# A minibinder against a phage tail assembly chaperone

The target was the phage tail assembly chaperone protein (E, or 41 or 14) from Methanosarcinaceae.

Target sequence: MSSDIMKDFDTIAPVKRVARIGGEEVDVSVFSTRATLKLIDMTDSPEKIQNLENGKNIESFVEVVATACRRSNPKITADWLMDNVDMFTLVEFSKFVLEPIILKLEEIKPAEDSEKNCQ

Starting binder: PTPEEIYLINKIILYQDKMALAAFLIFVLTIKIEDLEEGIRTGAPARAARIRLKRRHQRGRADLKRELAGLPAAFLEKKRQLAEARRRNA

Predicted complex (target, then binder):
Amino acid sequence: MSSDIMKDFDTIAPVKRVARIGGEEVDVSVFSTRATLKLIDMTDSPEKIQNLENGKNIESFVEVVATACRRSNPKITADWLMDNVDMFTLVEFSKFVLEPIILKLEEIKPAEDSEKNCQ
Amino acid sequence: PTPEEIYLINKIILYQDKMALAAFLIFVLTIKIEDLEEGIRTGAPARAARIRLKRRHQRGRADLKRELAGLPAAFLEKKRQLAEARRRNA
């Protein structure tokens, strides 16, 4: 056994992260590639960020959050969140869903000294 | 992709996450501040408590606006650095 190496990507589990919202349970331990791509698309220009700040792009942001819920609980759609969850609760849920990505990415160190002349 | 490119891609995603969350919370606080201002103007009960809560939300929103103000430029700079890194490493 010590000479055998097996890497089982199906058993590499993230930290367990479960929430209850609107009477539903959802496992958001995995932030899917689809959710990441949606986030990238809705934030790829300053105008899109200003629109979100002004309330014009909120459904697109909620769709990112709902996409992250989709694998565990497909009942939790963007429309469901918008209809069943108050705005402050939705903000706190969104923070919970996105927080592990932010924390993990903040830990990333520069791979080389390409910025050694920068402050 | 090189390690430098991977680092830059991850930083770009980090800035996008931060911008989205800050922008959404700024909007939510704006709505809450407007609701409190309406209650204060129309004489809703607990006027002093409404004023204190409004000021708390205003401070939180100002902090978020300060954070958000620099993020688009940082995001665009990392995109520029990624494009340059891709050209160097091609």

All structures and outcomes here came from computational predictions of the interface, not from measurements.

## The binder's first helix, from end to end

The first design changed binder tyrosine 7 to arginine and lysine 18 to leucine, and came out far behind the start in the prediction. Tyr7 had rested against target Ile108, Lys109 and Pro110, while Lys18 had formed a salt bridge with target Glu106. The variant could not be placed reliably, and losing either the ring or the charge pair might have been responsible.

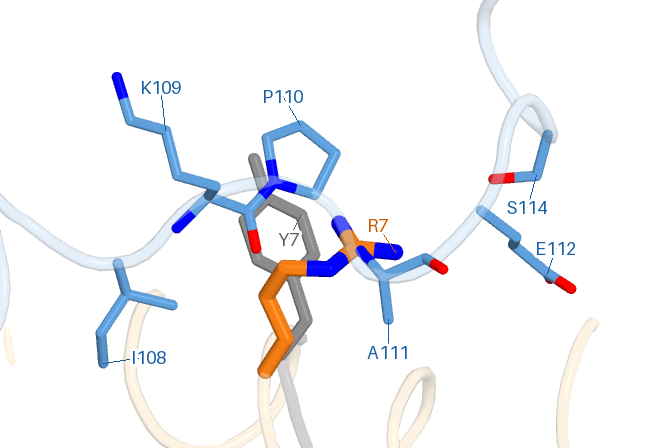
Tyrosine 7 to arginine, overlaid on the earlier pose, with the old side chain gray, the new one orange and target residues, including Ile108, Lys109 and Pro110, blue. Throughout, dashed lines are the polar contacts of just the one model drawn; some don't hold up in repeat predictions, and the text doesn't count them.

Changing binder leucines 14 and 25 to arginine put the next design behind the start. Leu14 had touched target Ile102, Leu105 and Glu106, and Leu25 target Val91. No dependable arrangement emerged, but these largely nonpolar surfaces would plausibly disfavor long, positively charged side chains.

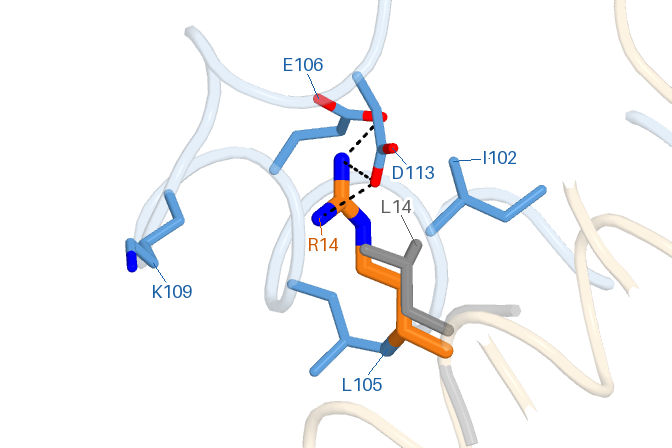
Leucine 14 to arginine, near target Ile102, Leu105 and Glu106.

With binder alanine 23 changed to lysine and phenylalanine 27 to leucine, the design fell far behind. Ala23 had sat against target Leu52 and Glu53, and Phe27 had spanned target Asn54, Gly55, Ile58 and Met87. Lysine may have crowded its site, or leucine underfilled the other, though the new pose was too uncertain to tell.

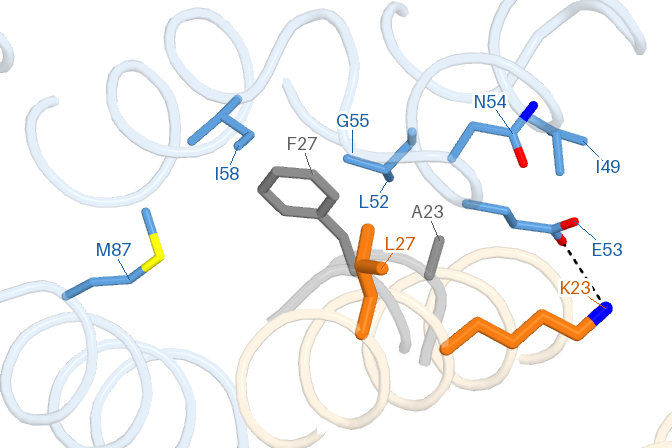
Alanine 23 to lysine and phenylalanine 27 to leucine, near target Leu52, Glu53, Ile58 and Met87.

## Around target Phe88 and Lys95, and back along the helix

On its own, binder lysine 32 to serine came out far behind the start. Lys32 had leaned on the ring of target Phe88. The variant had no trustworthy pose, so its contacts could not explain the size of the drop.

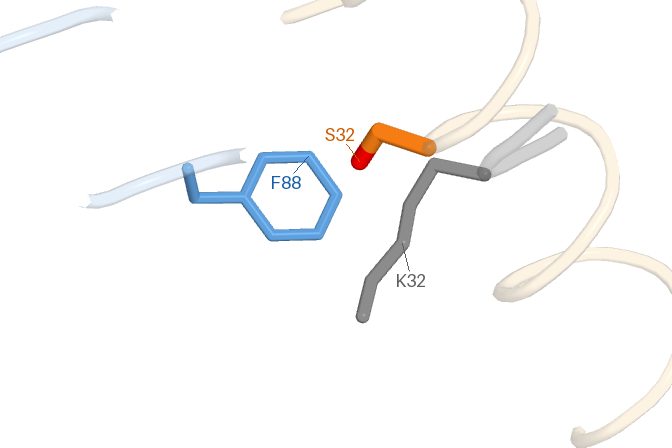
Lysine 32 to serine, beside target Phe88.

Binder leucine 25 to glutamate, together with isoleucine 31 to threonine, came out far ahead in the prediction and became the running best. Glu25 kept leucine's contact with target Val91 and added a salt bridge to target Lys95, despite the like charge of target Glu92 nearby. Binder Lys11 also gained hydrogen bonds to the target backbone at Leu105 and Ile108. Position 31 made no consistent target contact before or after, so the salt bridge was a likely contributor, although neither substitution was tested alone.

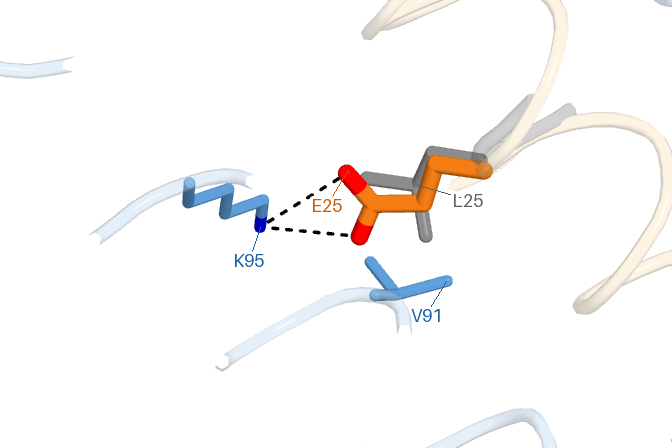
Leucine 25 to glutamate, beside target Val91 and Lys95.

Changing binder tyrosine 7 to leucine and glutamate 25 to phenylalanine left the design far behind the new running best. Phe25 touched target Val91 and Lys95 but could not form the salt bridge. Leu7 only grazed target Ile108, and binder Lys11 lost its hydrogen bonds to the target backbone. Both sites plausibly contributed.

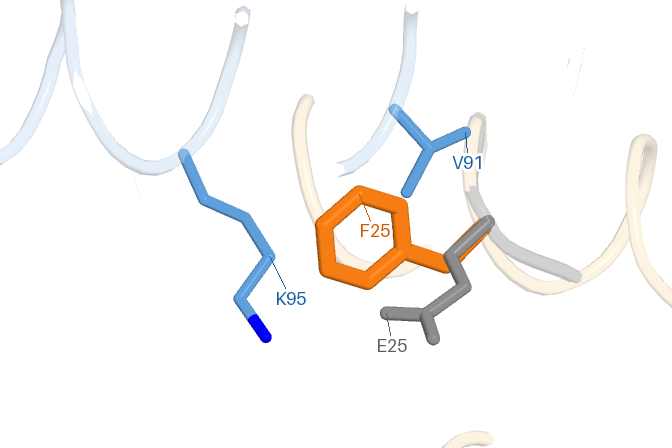
Glutamate 25 to phenylalanine, beside target Val91 and Lys95.

Binder isoleucine 13 to valine with phenylalanine 27 to isoleucine also landed far behind. Ile13 had contacted target Thr36, Ile40 and Leu105, and Phe27 had covered target Glu53 through Gly55, Ile58 and Met87. Both substitutions removed nonpolar bulk, which may have loosened the fit, but the new contacts could not be established.

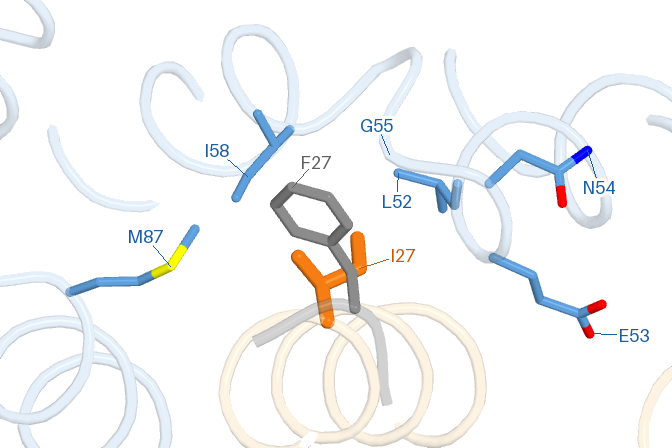
Phenylalanine 27 to isoleucine, near target Asn54, Gly55, Ile58 and Met87.

Binder lysine 32 to serine was tried again, now alongside Glu25 and Thr31. It came out ahead and was carried forward. Ser32 still touched target Phe88, and binder Leu29 and His57 gained contact with that residue. A shorter side chain may have let them approach in this background. Because the same substitution had fallen far behind in the starting binder, its effect evidently depended on the surrounding sequence.

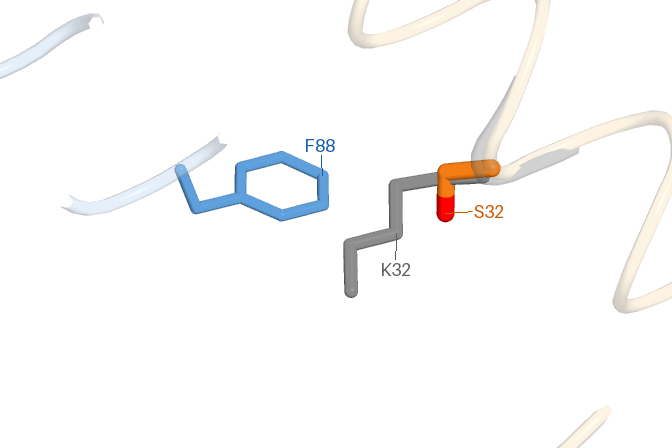
Lysine 32 to serine, with target Phe88.

## Facing the target from Thr36 to Phe61

Replacing binder alanine 23 with methionine sent the design far behind in the prediction. Met23 retained target Leu52 and Glu53 as partners, but binder Ile26, Phe27 and Leu68 lost contact with target Glu53, Asn54 and Ile49, respectively. The longer side chain probably displaced its neighbors, consistent with the earlier design carrying lysine here.

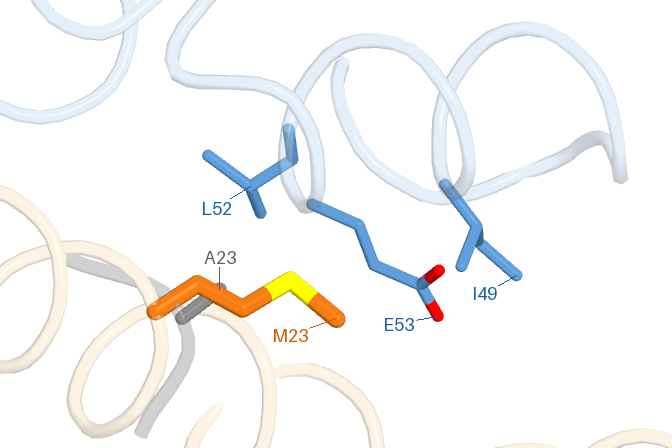
Alanine 23 to methionine, near target Ile49, Leu52 and Glu53.

Binder isoleucine 13 to methionine came out about level with the running best and was not kept. Met13 stayed against target Leu105 but gave up target Thr36 and Ile40, suggesting that those contacts were dispensable here.

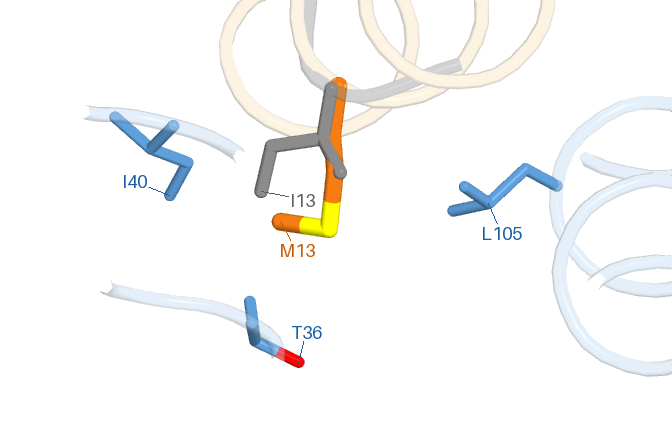
Isoleucine 13 to methionine, among target Thr36, Ile40 and Leu105.

When binder glutamine 16 and alanine 20 both became glycine, the design fell behind. Gln16 had hydrogen-bonded to the backbone of target Ile40 and Thr43 and to the Thr43 side chain, while Ala20 had met target Phe61. The glycines only brushed the target. Glycine also tends to destabilize helices, which may have added to the cost.

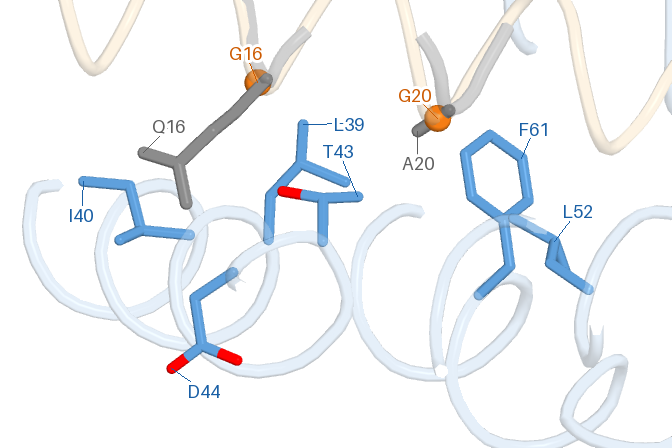
Glutamine 16 and alanine 20 to glycine, near target Leu39, Ile40, Thr43 and Phe61.

Binder phenylalanine 24 to tyrosine came out far behind. Phe24 had nestled among target Ile58, Phe61, Leu90 and Val91, and the variant could not be positioned with confidence. Tyrosine adds only a hydroxyl group, so this nonpolar pocket probably lacked either room or a hydrogen-bonding partner for it.

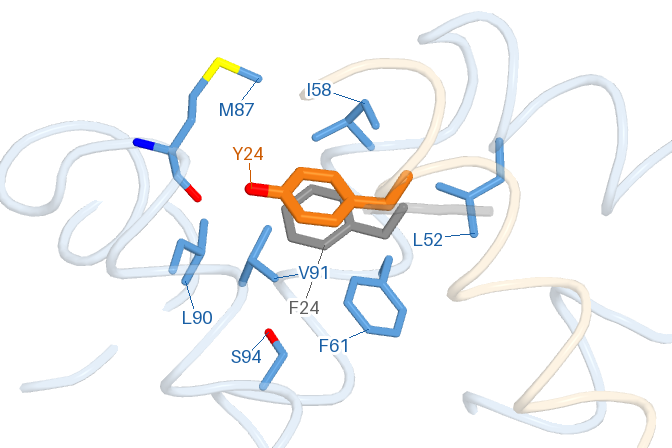
Phenylalanine 24 to tyrosine, overlaid on the earlier pose among target Ile58, Phe61, Leu90 and Val91.

The prediction placed binder tyrosine 7 to phenylalanine, paired with phenylalanine 27 to valine, behind the running best. Phe7 preserved the contacts with target Ile108, Lys109 and Pro110. Val27 reached target Gly55 and Ile58 but no longer Glu53, Asn54 or Met87. That shrinking footprint was the likelier cause, although the missing tyrosine hydroxyl could also have mattered.

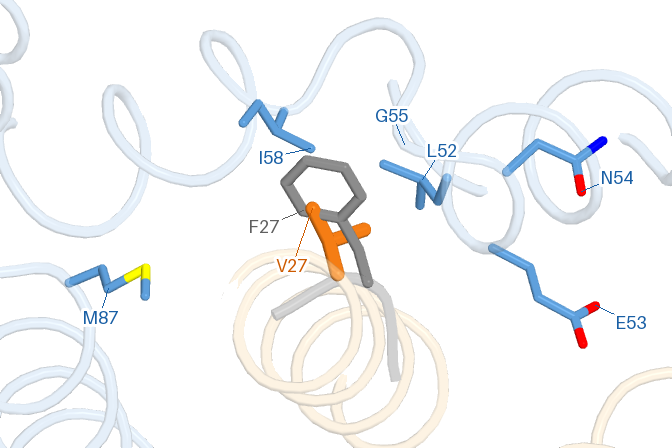
Phenylalanine 27 to valine, near target Glu53, Gly55, Ile58 and Met87.

Changing binder asparagine 10 and glutamine 16 to arginine put the design far behind. Arg10 touched target Leu105 and Ile108, as asparagine had. Arg16 lay against target Leu39, Ile40 and Thr43 without glutamine's hydrogen bonds, and binder Ile13 and Phe75 lost contacts nearby. Arginine may have been too long to reproduce glutamine's geometry, though its effect was not isolated.

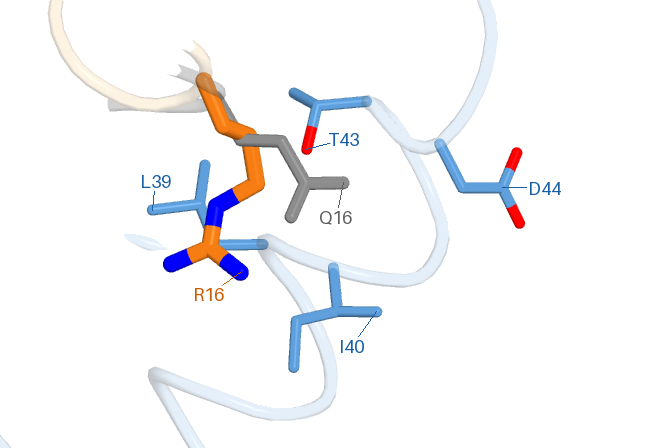
Glutamine 16 to arginine, near target Leu39, Ile40, Thr43 and Asp44.

Binder glutamine 16 to threonine, made alone, came out behind. Thr16 still touched target Ile40 and Thr43, but the hydrogen bonds were gone. Glycine, arginine and threonine had all lost these bonds, suggesting that the site favored an amide at glutamine's reach.

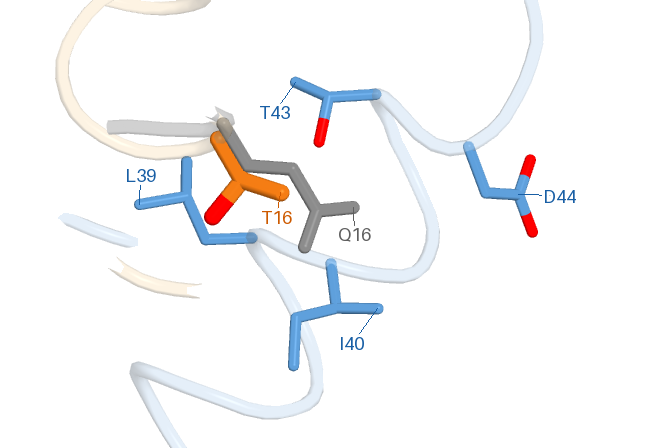
Glutamine 16 to threonine, near target Leu39, Ile40, Thr43 and Asp44.

## The nonpolar surfaces around target Ile102 and Ile58

A design combining binder leucine 14 to arginine with lysine 65 to tyrosine finished far behind. Arg14 kept target Leu105 but lost Ile102 and Glu106, and binder Asn10 and Ile13 also shed contacts. Position 65, on the second helix, only skimmed target Glu53 in either form. Arg14 was therefore the likelier cause, in keeping with the earlier design that contained it.

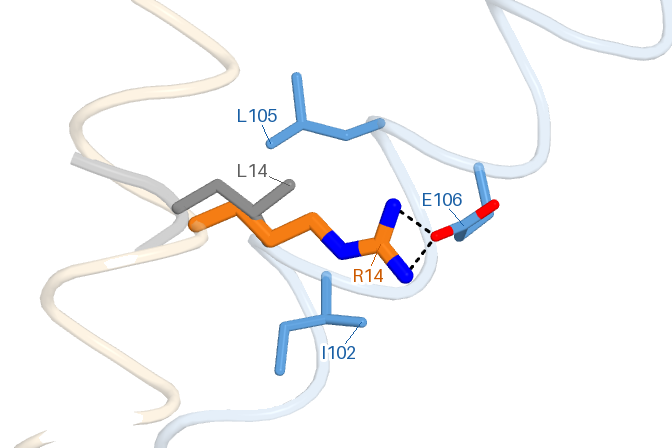
Leucine 14 to arginine, beside target Ile102, Leu105 and Glu106.

Binder aspartate 17 to alanine with proline 72 to threonine came out ahead, and both passed into the running best. Asp17 had held a charged group against nonpolar target Leu39 and Ile102. Ala17 kept the Ile102 contact, and binder Lys18 gained one there too. On the second helix, Thr72 touched target Pro46, as proline had. Shielding a charge from water is costly, so removing it may have helped, but the substitutions were not separated.

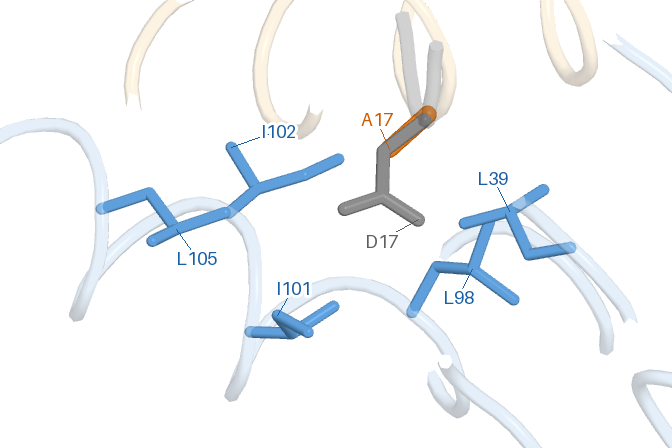
Aspartate 17 to alanine, near target Leu39, Leu98 and Ile102.

Changing binder phenylalanine 24 to leucine and phenylalanine 27 to isoleucine left the design behind in the prediction. Leu24 touched target Leu52, Phe61 and Val91 but lost Ile58 and Leu90. Ile27 touched target Glu53 and Gly55 but lost Asn54, Ile58 and Met87. Smaller nonpolar side chains apparently could not fill the space as the rings had.

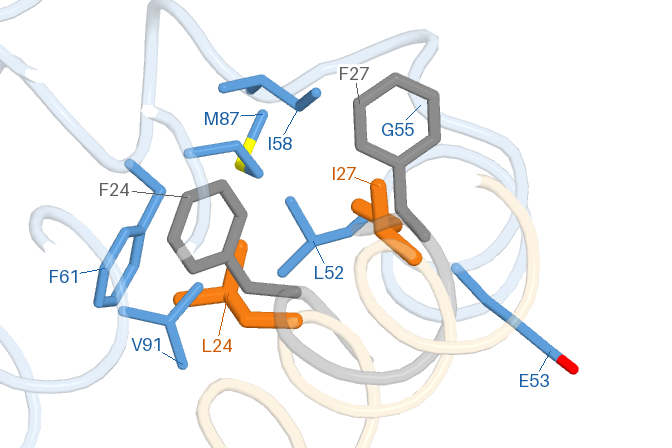
Phenylalanine 24 to leucine and phenylalanine 27 to isoleucine, near target Ile58, Phe61, Met87 and Val91.

## The whole interface

The best design overall carried Ala17, Glu25, Thr31, Ser32 and Thr72, and came out far ahead of the start in the prediction.

Final binder: PTPEEIYLINKIILYQAKMALAAFEIFVLTTSIEDLEEGIRTGAPARAARIRLKRRHQRGRADLKRELAGLTAAFLEKKRQLAEARRRNA

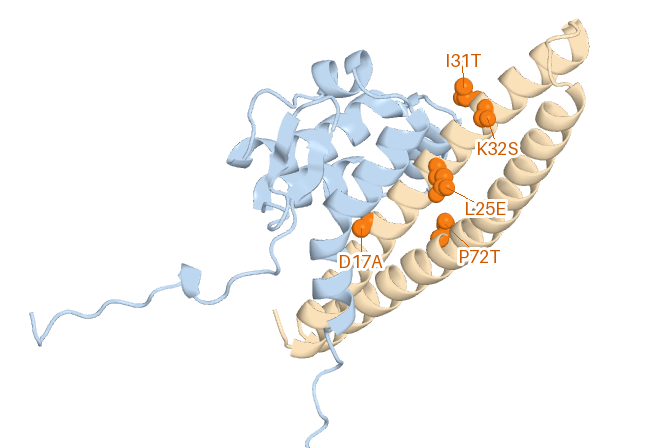
The final complex, with the target pale blue, the binder pale orange and side chains that differ from the start as orange spheres.

The predictions favored a binder whose first helix carried most of the interface. At its core were phenylalanines at binder positions 24 and 27, around target Ile58, and leucine at 14, against target Ile102 and Leu105. Alanine suited position 23 and, on evidence from paired substitutions, 17 and 20. An aromatic ring at binder position 7 maintained contact with the target loop from Ile108 to Pro110.

Polar side chains were favored where they had specific partners: binder Gln16 with target Ile40 and Thr43, and probably binder Glu25 and Lys18 with target Lys95 and Glu106, respectively. Binder position 13 tolerated methionine, while serine at 32 helped only once Glu25 and Thr31 were present. The predictions disfavored extra bulk at 23, a hydroxyl on the ring at 24, and designs that shrank Phe27 or placed arginine at 14, 16 or 25.